Student: How does a binder grip a largely helical surface where aromatic rings and small hydrophobic residues sit among charged and polar groups? That is the problem posed by this DUF2247 family protein from Pseudomonadota.

The target sequence: MRSQSDILEDIANFKPMAGSWLPLDNLLNELWLAGEPSVSILPTLFGVFERFPADDGAGVLWSIVHGVEALPYNYEPLLRESYSRTPSEMARIMLARLAKSSGAA

The starting nanobody: QLQLVESGGGLVQAGGSLRLSCTASGRTDVMGWFRQGPGKEREFVALIYVSDGSTYYADSVKGRFTISRDNAKNTLYLQMNSLKSEDTAVYYCAADESVFSGLFNFKYWGKGTRVTVSS

Structure prediction before any mutation:
């Protein structure tokens, strides 16, 4: 089983060849199976949103959204930094979901 | 050991509607529909997360298909409207006990139900 840092390096270098997002889906699955992800994975995952700002990865990027939302970390500061750096559709969706879950708070 | 049983497939005219069902034998955190047309690779159709009911769809089906779930019956539905010939495929229900999975790497898959859209 590969280290978290090795998996993250491959995610950071991912590009859809011939329009295929399946290799990213497999990398994300490997990341989730490797054990408890540290909060340090978040910049790399949000970096995928930044590199493909108009795309949902043929649905694959939803693995990032729901995986990050299920982790026990306060991801909002890093998500807002990512959005400020490079606005992306997936980050916009996550920010909207955060606002809805917070209610009037 | 989680079992998924799809039903509701059949022959339908283009422009018609069809509703697919999938009953899960145990608890799930995420469920979805996928399809595989003749000679094609399996493609994503729709997904629902059980905890918050959030849904998302492949671009090719947005506005025509609606995924939903009956939590009491542990049953997933796909309402397919305005069907086109390119919707012809075997439709698979898929599920996982955890949201920590890749989209095409769900642990459990049904056997599929055939949908044929004739023009």

Tutor: It must cover greasy surface while satisfying the polar groups it buries. All the structures and binding effects we discuss are computed, not measured. Numbering runs sequentially along each chain rather than by an antibody scheme. Each mutant is made from the baseline, the best nanobody so far.

Student: What happens with F100L and L103F?

Tutor: They are predicted to impair binding severely. In the baseline, Phe100 rests against target Trp32, Gly67, Ala70 and Leu71, while Leu103 touches target Gly59 and bonds through its backbone to target Asp25. The mutant has no reliable pose, and neither mutation can be blamed alone.

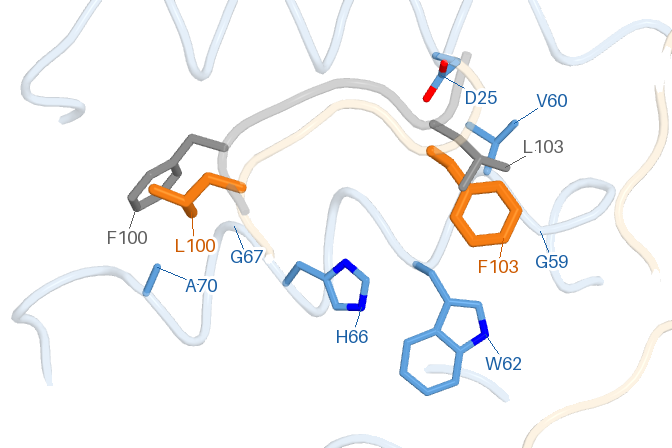
F100L and L103F near target Asp25, Gly59, Gly67 and Ala70, with old side chains gray, new ones orange and target residues blue. Each close-up shows one of several predicted models, with close polar atoms joined by dashes; the text counts only contacts that most of the models share.

Student: And S101G alone?

Tutor: The model finds binding less likely. Ser101 has a backbone hydrogen bond to target Ser63. Glycine could make that too, but its placement is uncertain, perhaps because it loosens the loop.

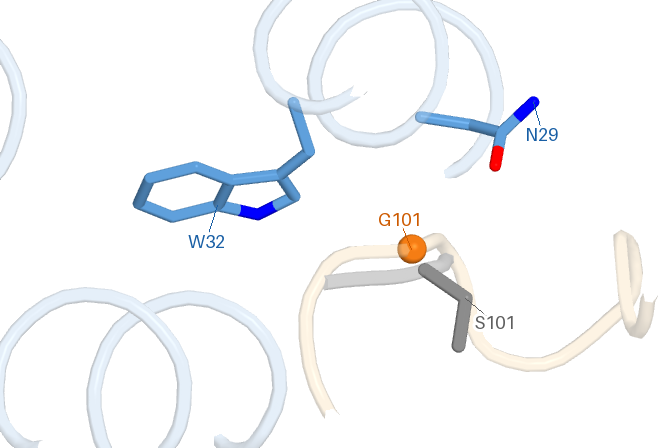
S101G beside target Asn29 and Trp32.

Student: What about F100W with N105D?

Tutor: Predicted binding is greatly impaired, with no trustworthy pose. Asn105 hydrogen-bonds to target Asp25 and Asn26, so aspartate might be repelled there. Tryptophan might also crowd the site that Phe100 fills.

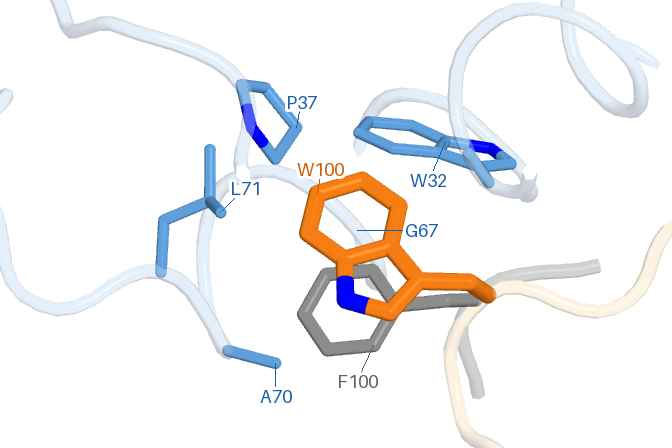
F100W overlaid on the baseline pose, among target Trp32, Gly67, Ala70 and Leu71.

Student: What does F104Y do?

Tutor: It is predicted to improve binding greatly, and becomes the baseline. Like phenylalanine, Tyr104 lies against target Leu22 and Asp25 and makes a backbone bond to the latter. It adds contact with target Val60 and a hydrogen bond to the backbone of target Ala58. The hydroxyl probably anchors a ring that already fits.

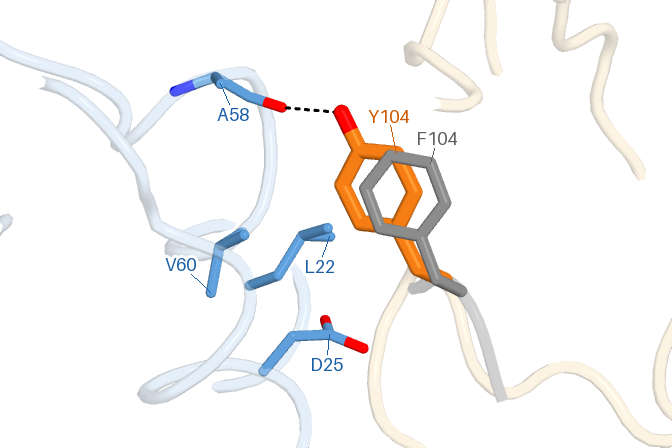
F104Y with target Leu22, Asp25, Ala58 and Val60.

Student: How do L47Y and V99P fare?

Tutor: This mutant is less likely to bind, by the model. Tyr47 keeps leucine's contact with target Trp62 and adds packing and a hydrogen bond to target His66. Pro99 keeps valine's contact with that histidine and reaches target Ala70. These added contacts don't explain the setback.

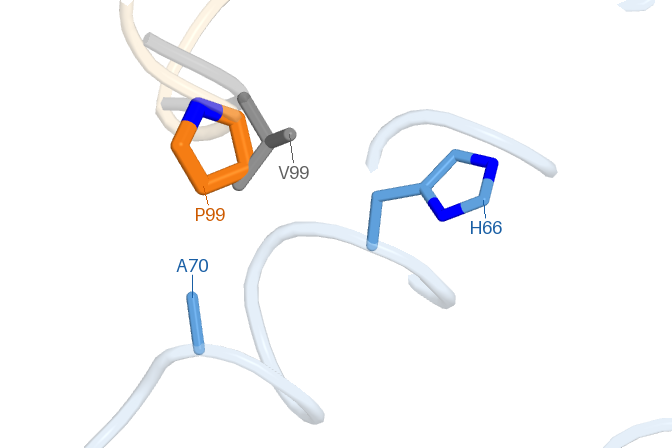
V99P beside target His66 and Ala70.

Student: And L47M with Y104F?

Tutor: The prediction is sharply impaired binding. Met47 loses leucine's hold on target Trp62, and Phe104 loses target Leu22, Val60 and the Ala58 bond, keeping only Asp25. That fits the hydroxyl's apparent value, though methionine may contribute.

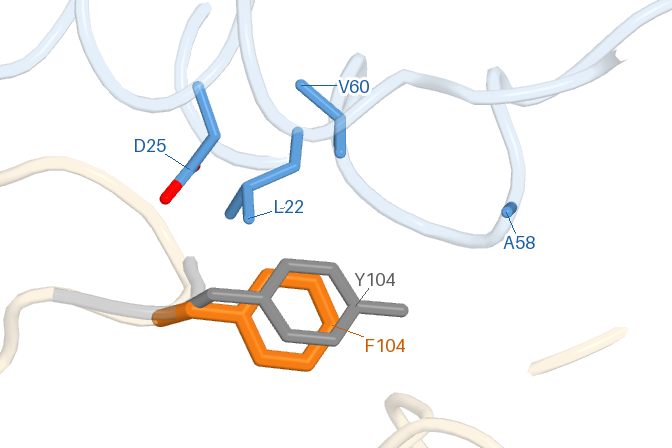
Y104F with target Leu22, Asp25, Ala58 and Val60.

Student: What about Y104D?

Tutor: Binding becomes far less likely in the model, which cannot place the mutant confidently. Aspartate gives up the ring that covers target Leu22 and Val60, and would probably bring negative charge close to target Asp25.

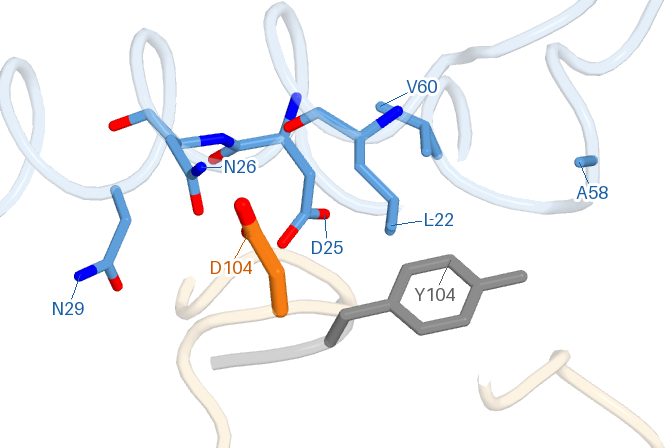
Y104D overlaid on the baseline pose, near target Leu22, Asp25, Ala58 and Val60.

Student: Suppose S54D accompanies V99P?

Tutor: That pair is predicted to improve binding, and both join the baseline. Ser54's hydrogen bond to target Arg97 gives way to salt bridges from Asp54 to target Arg97 and Lys100. Pro99 again adds target Ala70. Nanobody Phe44, Tyr49 and Tyr56 gain contact with target Ala58, Trp62 and Ile93 respectively, though Tyr56 loses its bond to Arg97. Charge pairing plausibly helps, but neither mutation is isolated.

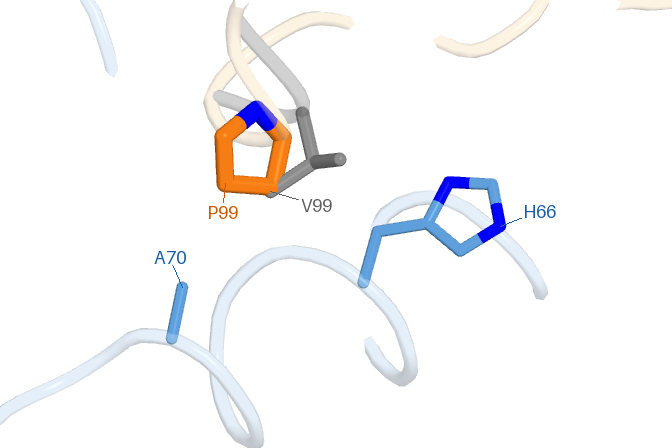
V99P with target His66 and Ala70.

Student: What follows from D52Q and P99H?

Tutor: They are expected to impair binding badly, and no dependable pose emerges. Neutral glutamine cannot reproduce Asp52's salt bridge to target Arg97, and histidine may fit poorly where Pro99 meets target His66 and Ala70.

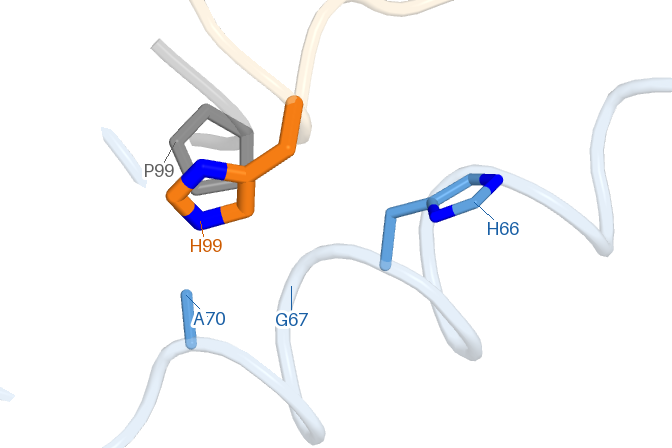
P99H near target His66, Gly67 and Ala70.

Student: And Y49N with P99Y?

Tutor: By the model, this mutant is much less likely to bind, and its position is unresolved. Tyr49 touches target Trp62, His66 and Arg97 and hydrogen-bonds to the histidine. Asparagine probably cannot span that surface, while Tyr99 may be too bulky.

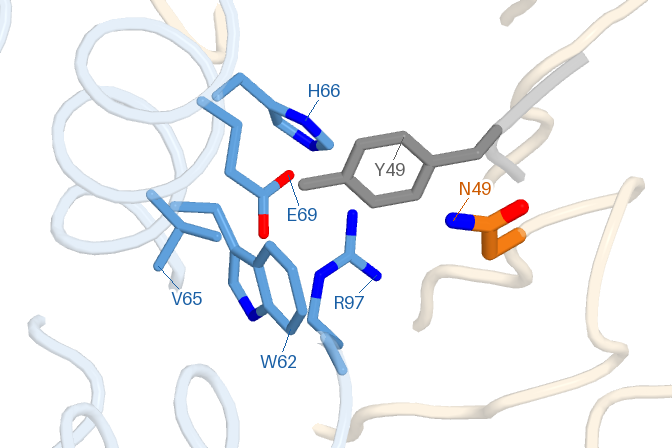
Y49N near target Trp62, His66 and Arg97.

Student: How about F100I and Y104H?

Tutor: A large impairment is predicted, without a credible pose. Isoleucine lacks the flat face that Phe100 brings to the patch around target Trp32, and histidine may not reach target Ala58 as Tyr104 does. Either could matter.

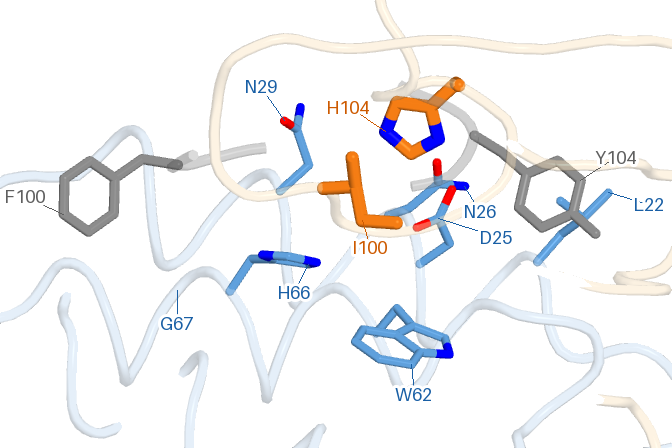
F100I and Y104H amid target Leu22, Asp25, His66 and Gly67.

Student: What do G102Y and L103T do?

Tutor: They make modelled binding far less likely and leave the pose in doubt. Gly102 and Leu103 bond through their backbones to target Asn29 and Asp25 respectively. Such a close approach may leave no room for tyrosine, and threonine offers target Gly59 less hydrophobic surface.

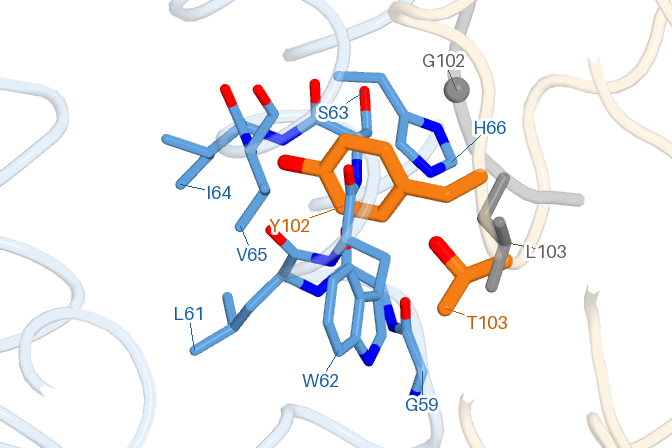
G102Y and L103T overlaid on the baseline pose, along target Gly59 through His66.

Student: And L47Y with E97R?

Tutor: This mutant is more likely to bind, by the model, and becomes the baseline. Leu47 touches target Trp62 and His66, whereas Tyr47 concentrates on His66 and hydrogen-bonds to it. Nanobody position 97 makes no lasting contact before or after. Elsewhere, nanobody Glu41 gains target Ser20 and Leu22, and Tyr56 gains target His66, while Phe44 loses target Ala58 and Tyr49 loses its Trp62 contact and His66 bond. Given L47Y's earlier showing, context or E97R may matter.

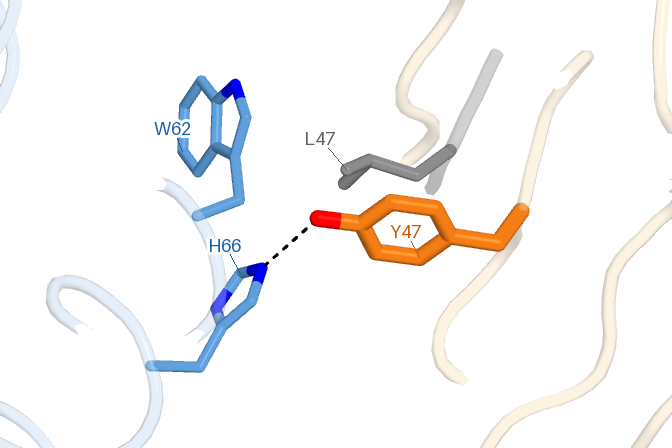
L47Y beside target Trp62 and His66.

Student: What about Y56I and G102E?

Tutor: Binding is predicted to be heavily impaired, with no settled pose. Isoleucine removes Tyr56's ring, which lies against target Trp62 and His66, and cannot offer target Arg97 a side-chain hydrogen bond. Glutamate would replace Gly102 with bulk and negative charge near target Asp25.

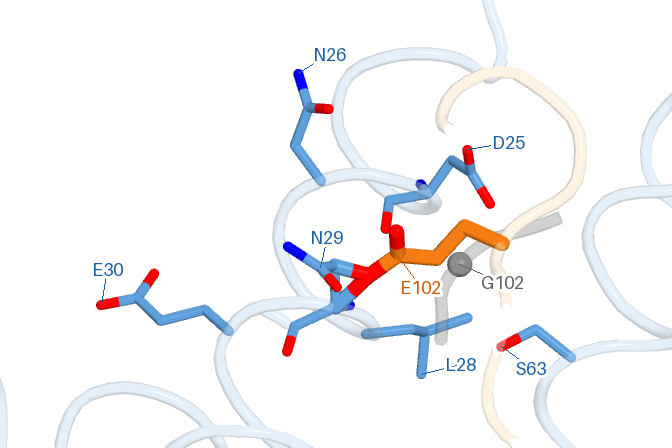
G102E near target Asp25, Asn26, Leu28 and Asn29.

Student: And Y47L with G102A?

Tutor: The model makes this mutant far less likely to bind. Leu47 trades target His66 for Trp62. Ala102 touches target Asp25, Leu28 and Asn29 but lacks glycine's backbone bond to Asn29. The bond to target Ser63 shifts from Ser101 to Leu103, and nanobody Glu41 loses its contacts, although Asp52 and Asp54 regain salt bridges to target Arg97. Even a methyl group may displace the loop, but Y47L could share the blame.

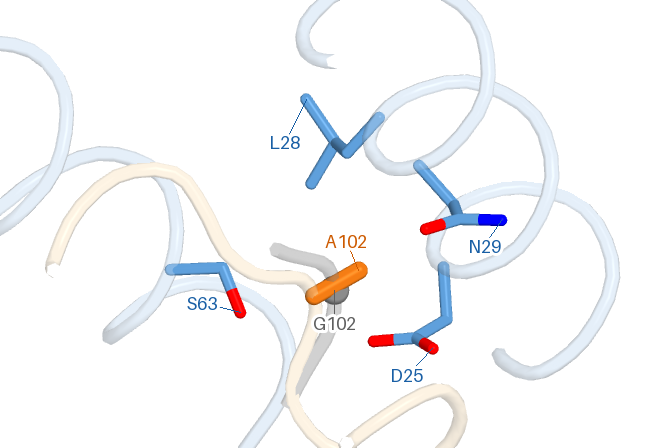
G102A with target Asp25, Leu28, Asn29 and Ser63.

Student: How do Y49N and P99S fare?

Tutor: They strongly impair predicted binding, and the pose is unreliable. Tyr49 covers target His66 and Pro99 meets target Ala70, so small polar replacements probably sacrifice packing, along with proline's rigidity.

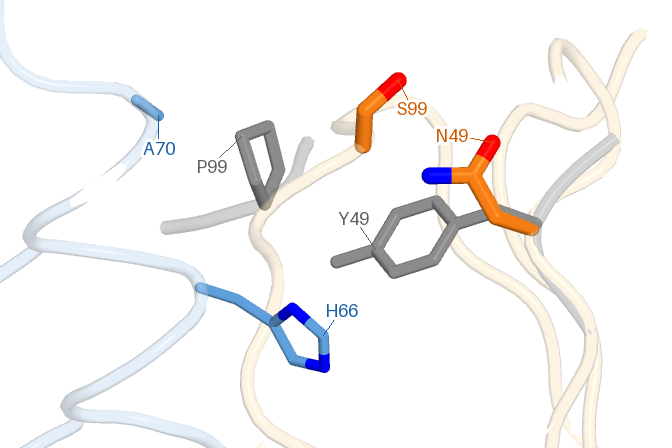
Y49N and P99S overlaid on the baseline pose, beside target His66 and Ala70.

Student: What of Y49L with N105D?

Tutor: Binding is computed to be much less likely, with no convincing placement. Leucine removes the ring beside target His66. Asn105 bonds to target Asp25 and Asn26 and touches Asn29, and aspartate's side chain cannot donate hydrogen bonds as the amide does. Both explanations remain possible.

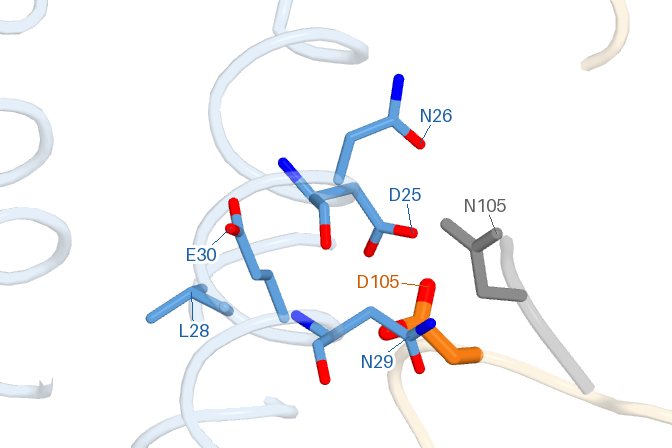
N105D overlaid on the baseline pose, near target Asp25, Asn26 and Asn29.

Student: And S101F?

Tutor: It is predicted to impair binding greatly. Phe101 keeps the backbone bond to target Ser63 and adds contact with target His66, and Asp52 and Asp54 pair with target Arg97. However, nanobody Glu41 loses target Ser20 and Leu22, and Phe44 loses target Gly59. The ring may tilt the nanobody away from that edge.

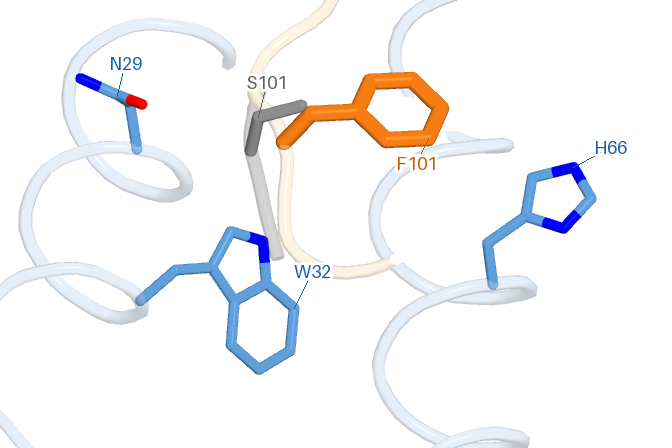
S101F among target Asn29, Trp32 and His66.

Student: Which design comes out best?

Tutor: The one carrying L47Y, S54D, E97R, V99P and F104Y, which the model finds far more likely to bind than the start, with a confident interface.

Its sequence: QLQLVESGGGLVQAGGSLRLSCTASGRTDVMGWFRQGPGKEREFVAYIYVSDGDTYYADSVKGRFTISRDNAKNTLYLQMNSLKSEDTAVYYCAADRSPFSGLYNFKYWGKGTRVTVSS

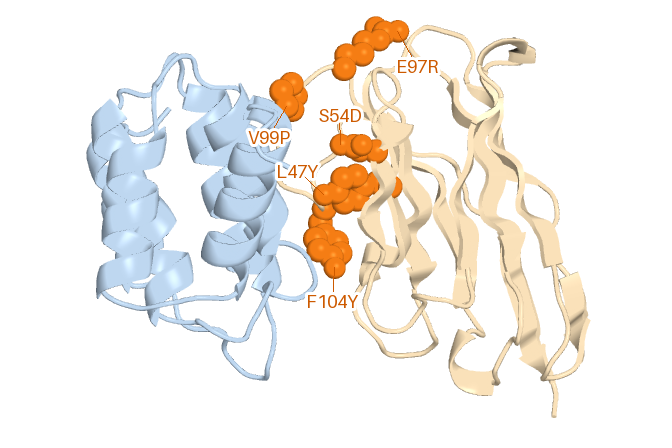
The final complex, with the target pale blue, the nanobody pale orange and side chains that differ from the start as orange spheres.

Student: So what does this target want from a binder?

Tutor: The predictions favor a close-fitting loop with aromatic anchors. The clearest case is Tyr104, which combines packing with a bond to the backbone of target Ala58. Phe100 fills the hydrophobic patch by target Trp32. Small Ser101 and Gly102, along with Leu103, present their backbones to target Ser63, Asn29 and Asp25, and neutral Asn105 bonds to target Asp25 and Asn26.

They also favor nanobody tyrosines at 47, 49 and 56 around target His66, and compact Pro99 against target Ala70, though that evidence comes from paired mutations. Acidic residues near target Arg97 may help, but their salt bridges are absent from the final interface.

The predictions argue against negative charge near target Asp25, bulk at nanobody positions 101 and 102, glycine at 101, and replacing the aromatic anchors. A new contact at one position needs weighing against what the rest of the interface loses.